Client: How does a nanobody hold on to strands where small hydrophobic patches lie among acidic, basic and hydroxyl side chains? That is the problem at this site on a lipocalin-like domain-containing protein from Acetobacteraceae.

The target sequence: MKEKMIGIWRLVQVTARDPEGRIIPSEFGPTPIGTVQFDAERMMAALGDSRPPAAGETRFWVAYTGVWDFDGTVLSTRVDAAHPANRIGTDQVRQVRFEGARVVLQPPLRMVKGVVNHLELAWEKVG

The starting nanobody: QVQLQESGGGLVQAGGSLRLSCAASGHTYIIKKTGWFRQAPGKEREFVGAIRWKDGSTSYADSVKDRFTISRDNAKNTVYLEMNNLKPEDTAVYYCAAGAIGSRRLSDENWYSYWGQGTQVTVSS

Computed backbone of the complex, before any changes:
Amino acid sequence: MKEKMIGIWRLVQVTARDPEGRIIPSEFGPTPIGTVQFDAERMMAALGDSRPPAAGETRFWVAYTGVWDFDGTVLSTRVDAAHPANRIGTDQVRQVRFEGARVVLQPPLRMVKGVVNHLELAWEKVG
Amino acid sequence: QVQLQESGGGLVQAGGSLRLSCAASGHTYIIKKTGWFRQAPGKEREFVGAIRWKDGSTSYADSVKDRFTISRDNAKNTVYLEMNNLKPEDTAVYYCAAGAIGSRRLSDENWYSYWGQGTQVTVSS
């Protein structure tokens, strides 16, 4: 199970949908960028919006590392380093499906600017 | 994302029995293991026992082995701690805890991210 995840993956797509299934803008923007790496014990990820931010704002990005586990359907990471730091000491949990050469990670539902977001992040293996 | 609620604590005479319950709600699909820990006044919290959700395997502290049994009701998302032949030294607040990393040692409390509020067990002599 874990062997399928081991390696280096490039973020290729982020899709956000509302509860009715309509595609909506994500915090990662139209051209998301990111890398995640898994070894036998630990993972590390950094990802964000590739666009320059608006004046007076910072570029949206997140990063975290930790010990991970994967049972074939659910990917969990106990975070020990992160940006933003409030993720430290938490579990980051993703539902997982494979689509050909891609893995699709789905975090729990979250509220963004008053809208419940159904988020999917697609990754392709590069090493 | 996971909430845990203990119940079943109380006062019991030495040699008696109690059953504690740990009901899980919320995103229970993330739970890989449930453990019981206890803390007596002035002491560090200690491991009592735990169960893995996938295969039902259990582990117990030496001090409670053969007296305590952990079981799980999958339909109710509830884990039980059956305590038999209770002794005054079993007096403590009992906490249930759940972890999303199942590959780590069951007795290591650092791998449990979700904790209940605790339930008091008092064993009178």
């Amino acid at each position: 199970m874990k062997e399928k995840m081991i390696g280096i993956w490039r973020l290729v797509q982020v899709t956000a949908r509302d509860p009715e299934g309509r595609i909506i803008p994500s915090e990662f923007g139209p051209t998301p960028i990111g890398t995640v790496q898994f070894d036998a014990e630990r993972m590390m990820a950094a990802l964000g919006d590739s666009r320059p931010p608006a004046a007076g704002e910072t570029r949206f990005w997140v990063a975290y590392t930790g010990v991970w586990d994967f049972d074939g359907t659910v990917l969990s990471t106990r975070v020990d380093a992160a940006h933003p730091a409030n993720r430290i000491g938490t579990d980051q949990v993703r539902q997982v499906r494979f689509e050909g050469a891609r893995v699709v990670l789905q975090p729990p539902l979250r509220m963004v600017k008053g809208v419940v977001n159904h988020l999917e992040l697609a990754w392709e293996k590069v090493g | 994302q996971v909430q845990l609620q203990e119940s079943g604590g109380g006062l019991v005479q030495a040699g008696g029995s109690l059953r504690l319950s740990c009901a899980a709600s919320g995103h229970t699909y993330i739970i890989k293991k449930t453990g019981w820990f206890r803390q007596a006044p002035g002491k560090e919290r200690e491991f009592v026992g735990a169960i893995r959700w996938k295969d039902g395997s259990t582990s117990y502290a030496d001090s409670v082995k053969d007296r305590f049994t952990i079981s799980r009701d999958n339909a109710k998302n509830t884990v039980y701690l059956e305590m038999n032949n209770l002794k005054p030294e079993d007096t403590a607040v009992y906490y249930c805890a759940a972890g999303a990393i199942g590959s780590r040692r069951l007795s290591d409390e650092n791998w449990y991210s979700y904790w209940g509020q605790g339930t008091q067990v008092t064993v009178s002599s």

Consultant: Every structure and binding verdict here is computed, not measured. Numbering runs sequentially along each chain, with no antibody scheme. The binder's CDR3 lies across target strands bearing V67, D69, R78 and D91, while its CDR1 reaches target V74, V93 and Q95.

Client: The opening round is R104→P. This CDR3 arginine forms a salt bridge with target E41 and rests against V67. Would the variant hurt the binder's grip?

Consultant: Yes, it is predicted to weaken binding, so the starting design stays. No reliable pose emerges. Proline cannot pair with E41, and its ring may also constrain the loop.

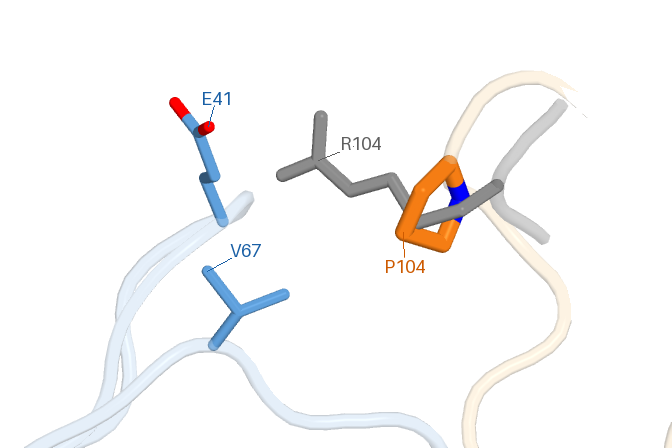
R104→P near target E41 and V67, with the old side chain gray, the new one orange and target residues blue. Throughout, dashed lines are the polar contacts of just the one model drawn; the text follows the consensus of the predictions, so the two can differ.

Client: Binder I101, also in CDR3, touches target W68, D69, S76 and T77. Any binding penalty from I101→L?

Consultant: None; it's a large predicted bonus, and this becomes the best design so far. Leucine keeps W68, D69 and S76, gives up T77, and adds V67 and R78. Binder S103 gains a hydrogen bond to target D69, and binder K32 shifts its packing from target D71 to V74. Branching farther from the backbone probably lets leucine spread across the strands.

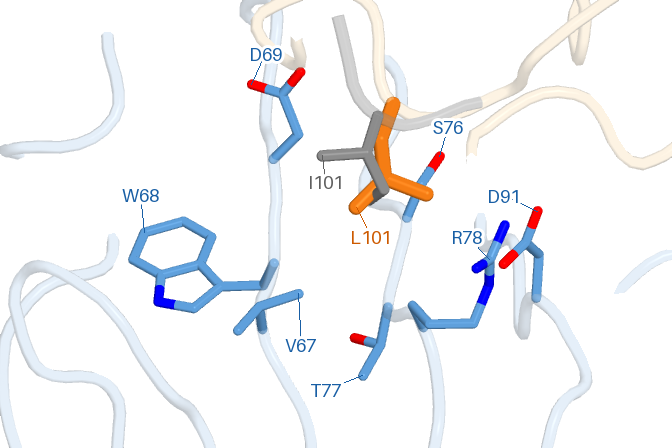
I101→L among target V67, W68, D69, S76, T77, R78 and D91.

Client: Binder W111 lies against target V67 and R78. What is the expected outcome of W111→N?

Consultant: Probably much diminished binding, with no dependable pose. A small amide likely cannot replace a broad ring that can cover both a valine and an arginine.

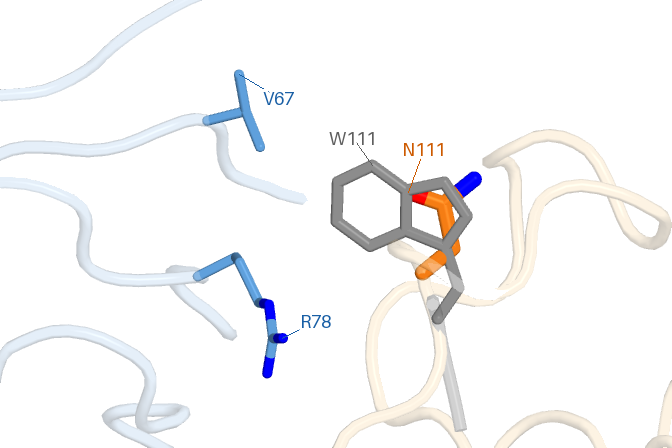
W111→N beside target V67 and R78.

Client: Binder L101 contacts target V67, W68, D69, S76 and R78. How does L101→S stack up against the best design so far?

Consultant: Far behind it in predicted binding. The binder cannot be placed with confidence, presumably because serine leaves leucine's space largely empty.

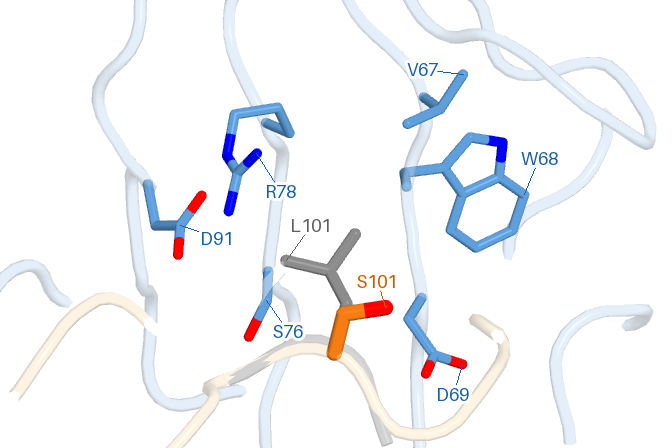
L101→S, laid onto the earlier design's pose, with target V67, W68, D69, S76, R78 and D91.

Client: In the binder, I30 touches target V93, W111 covers V67 and R78, and Y112 grazes R78. Would I30→Y/W111→L/Y112→K hurt the grip?

Consultant: Yes, modelled binding weakens greatly, and the pose is uncertain. Losing tryptophan is a suspect, given the asparagine result, but the three replacements cannot be separated.

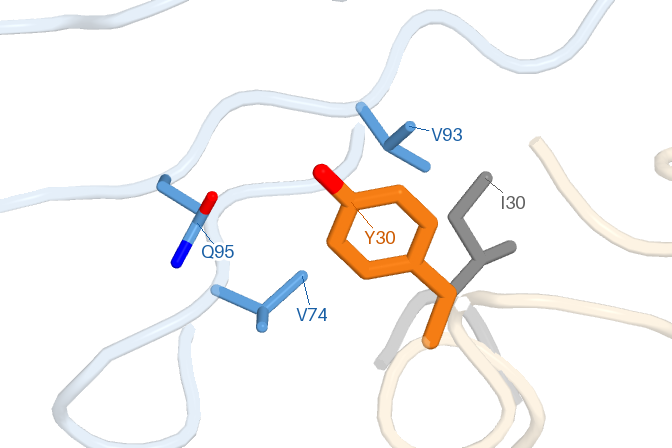
I30→Y, one of this round's replacements, near target V74, V93 and Q95.

Client: Any penalty from W111→D, which puts an acid where the binder's ring meets target V67 and R78?

Consultant: Yes, a large predicted penalty, without a trustworthy pose. Aspartate could in principle pair with arginine, but the position seems to need the ring's surface more than an opposite charge.

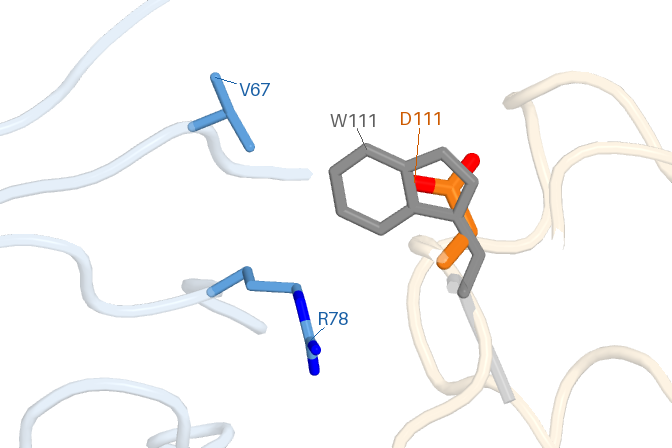
W111→D beside target V67 and R78.

Client: What is expected of R104→L, at the binder residue that pairs with target E41 and leans on V67?

Consultant: Probably diminished binding. Leucine only brushes V67, and the salt bridge is gone. Hydrophobic character alone apparently cannot make up for it.

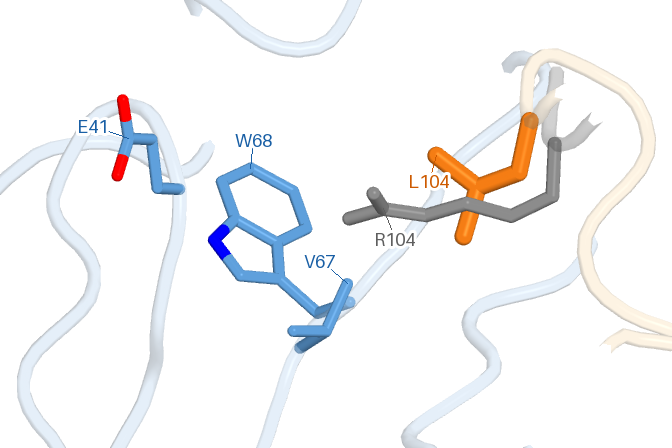
R104→L near target E41, V67 and W68.

Client: How does L101→T compare, at the binder leucine spanning target V67, W68, D69, S76 and R78?

Consultant: It falls far behind in the predictions, with no convincing placement. Threonine is short, polar and branched near the backbone, so it probably cannot fill leucine's space either.

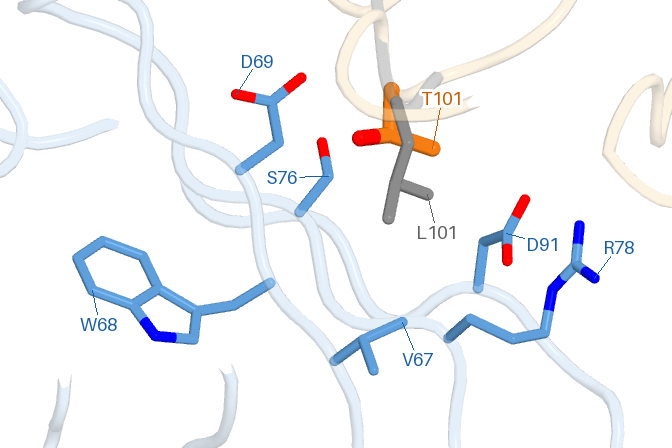
L101→T, laid onto the earlier design's pose, with target V67, W68, D69, S76, R78 and D91.

Client: Would R104→E hurt, reversing the binder's charge beside target E41 and V67?

Consultant: Yes, predicted binding drops sharply. The glutamate makes no lasting contact with the target. Repulsion from E41 could explain why it fares worse than leucine.

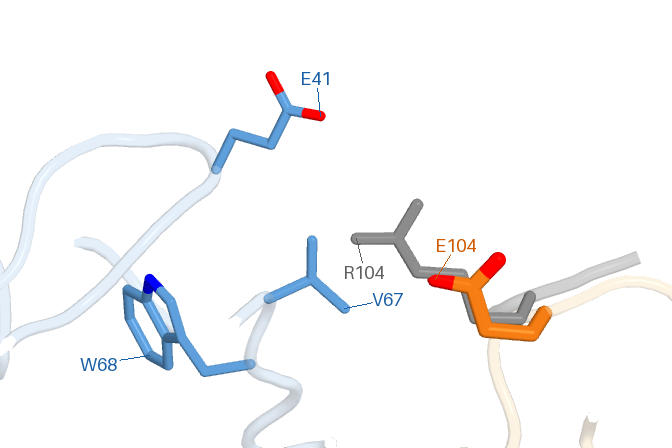
R104→E near target E41, V67 and W68.

Client: Binder I30 touches target V93, N110 makes a backbone hydrogen bond to R78, and S113 hydrogen-bonds to R78 and D91. Any penalty from I30→A/N110→K/S113→L?

Consultant: None; it's a predicted bonus, and all three carry forward. A30 still touches V93, and K110 keeps the backbone bond. L113 trades serine's hydrogen bonds for packing against target R78, T90 and D91. Charged side chains have carbon stems that leucine can cover, which may help, but no single replacement can be credited.

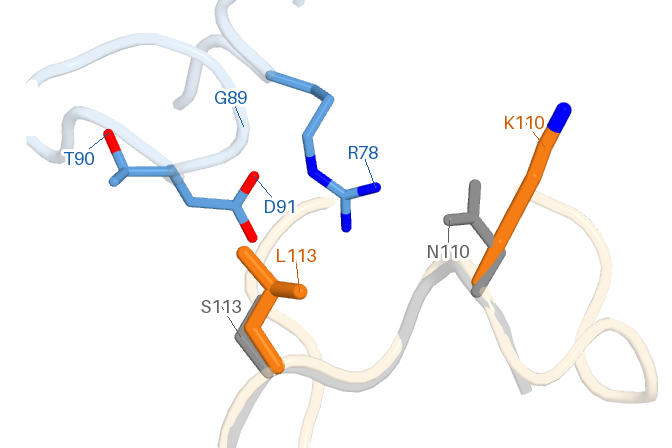
S113→L and N110→K near target R78, G89, T90 and D91.

Client: With binder L113 resting on target R78, T90 and D91, what is expected of L113→Y?

Consultant: Probably much diminished binding. Tyrosine keeps T90 and D91 but loses R78. Its larger, rigid ring may fit poorly here.

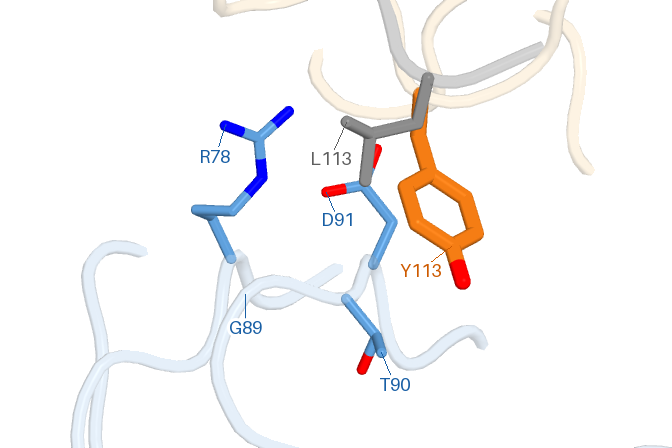
L113→Y near target R78, G89, T90 and D91.

Client: Binder G102 bonds through its backbone to target D69, R104 engages E41 and V67, and Y112 skims R78. How does G102→S/R104→N/Y112→F stack up?

Consultant: Far behind the best design so far, as modelled. S102 keeps the backbone bond and adds another hydrogen bond to D69, F112 still skims R78, and N104 finds no stable partner. Binder H27 gains contact with target P108, but binder L101 loses R78 and S103 loses its hydrogen bond to D69. The missing salt bridge plausibly contributes, though its share is unknown.

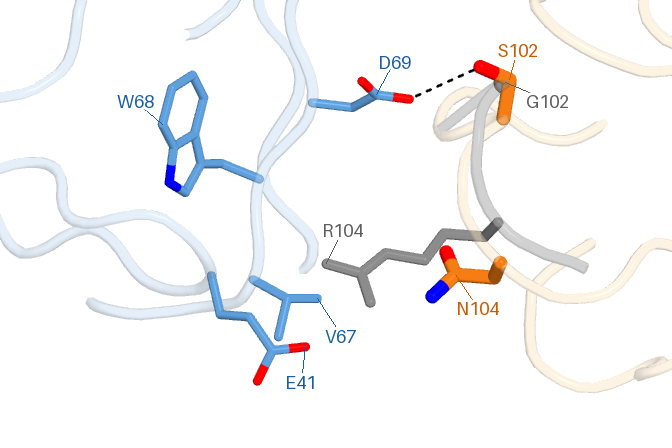
R104→N and G102→S near target E41, V67, W68 and D69.

Client: Binder L101 by now touches target D91 as well as V67, W68, D69, S76 and R78. R104 meets E41 and V67, and W111 meets V67 and R78. Would L101→E/R104→K/W111→F hurt?

Consultant: Yes, it is predicted to weaken binding greatly, leaving no credible pose. Glutamate near target D69 and D91 looks unfavorable, but this round cannot tell us whether lysine or phenylalanine would be tolerated alone.

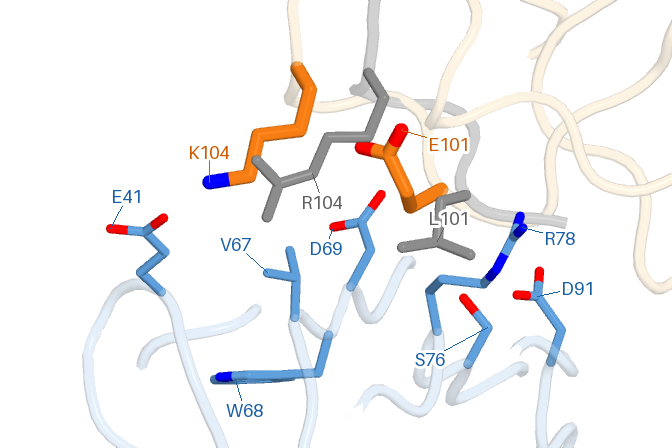
L101→E and R104→K among target E41, V67, W68, D69, S76, R78 and D91.

Client: Any penalty from L113→Q, where the binder's leucine covers target R78, T90 and D91?

Consultant: Yes, a predicted penalty, though smaller than tyrosine's. Glutamine also holds T90 and D91 while losing R78, and binder A100 loses contact with target D91. Both results suggest that reaching R78 matters here.

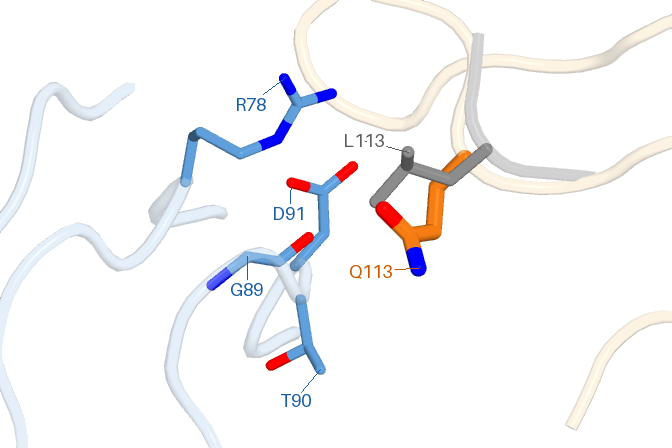
L113→Q near target R78, G89, T90 and D91.

Client: In CDR1, binder H27 makes only glancing contact with target P108. What is expected of H27→M?

Consultant: Probably improved binding, and the replacement is kept. Methionine settles against P108, and binder Y29 picks up contact with target V74. A flexible, nonpolar chain likely suits the proline ring better than histidine does.

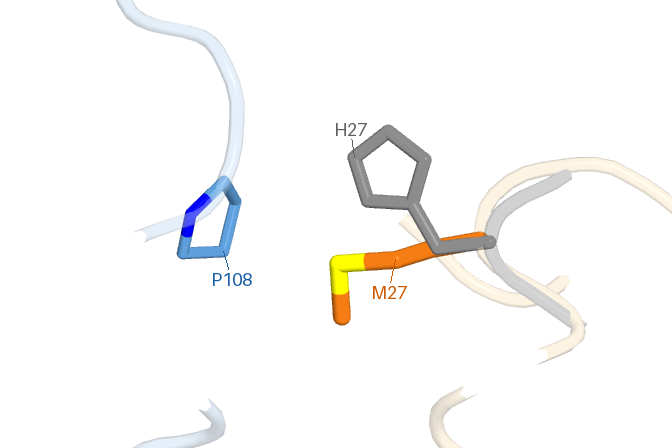
H27→M beside target P108.

Client: Which design comes out best overall?

Consultant: The one carrying H27→M/I30→A/I101→L/N110→K/S113→L. Its predicted binding is far better than the start's, and its interface is modelled with confidence.

Its sequence: QVQLQESGGGLVQAGGSLRLSCAASGMTYAIKKTGWFRQAPGKEREFVGAIRWKDGSTSYADSVKDRFTISRDNAKNTVYLEMNNLKPEDTAVYYCAAGALGSRRLSDEKWYLYWGQGTQVTVSS

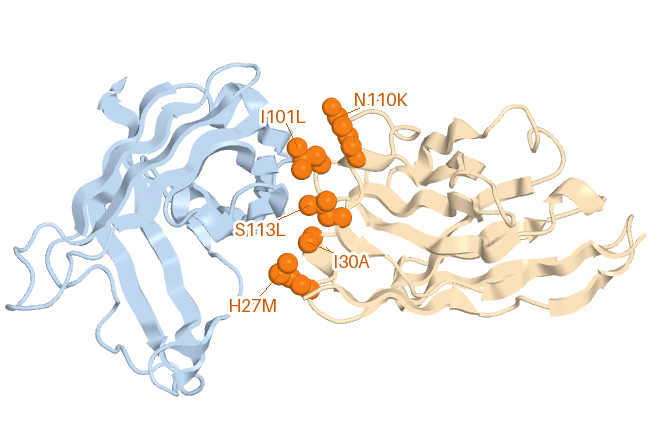
The whole final complex, with the target pale blue, the binder pale orange and side chains that differ from the start as orange spheres.

Client: So what does this target want from a binder?

Consultant: The predictions favor nonpolar side chains of the proper shape, flanked by polar anchors. In the binder's CDR3, that means leucine at 101 across the strands, tryptophan at 111 over target V67 and R78, and arginine at 104 for target E41. Leucine at 113, reaching target R78, T90 and D91, is preferred to tyrosine or glutamine.

The favored design also has hydrogen bonds from binder A100 to target S76, from G102 and S103 to D69, and from K110 to R78. In its CDR1, methionine at 27 covers target P108, Y29 and A30 meet target V93, and K32 forms a salt bridge with target D71.

The predictions argue against small polar residues at binder 101 or 111, and against giving up the positive charge at 104, above all for an acid.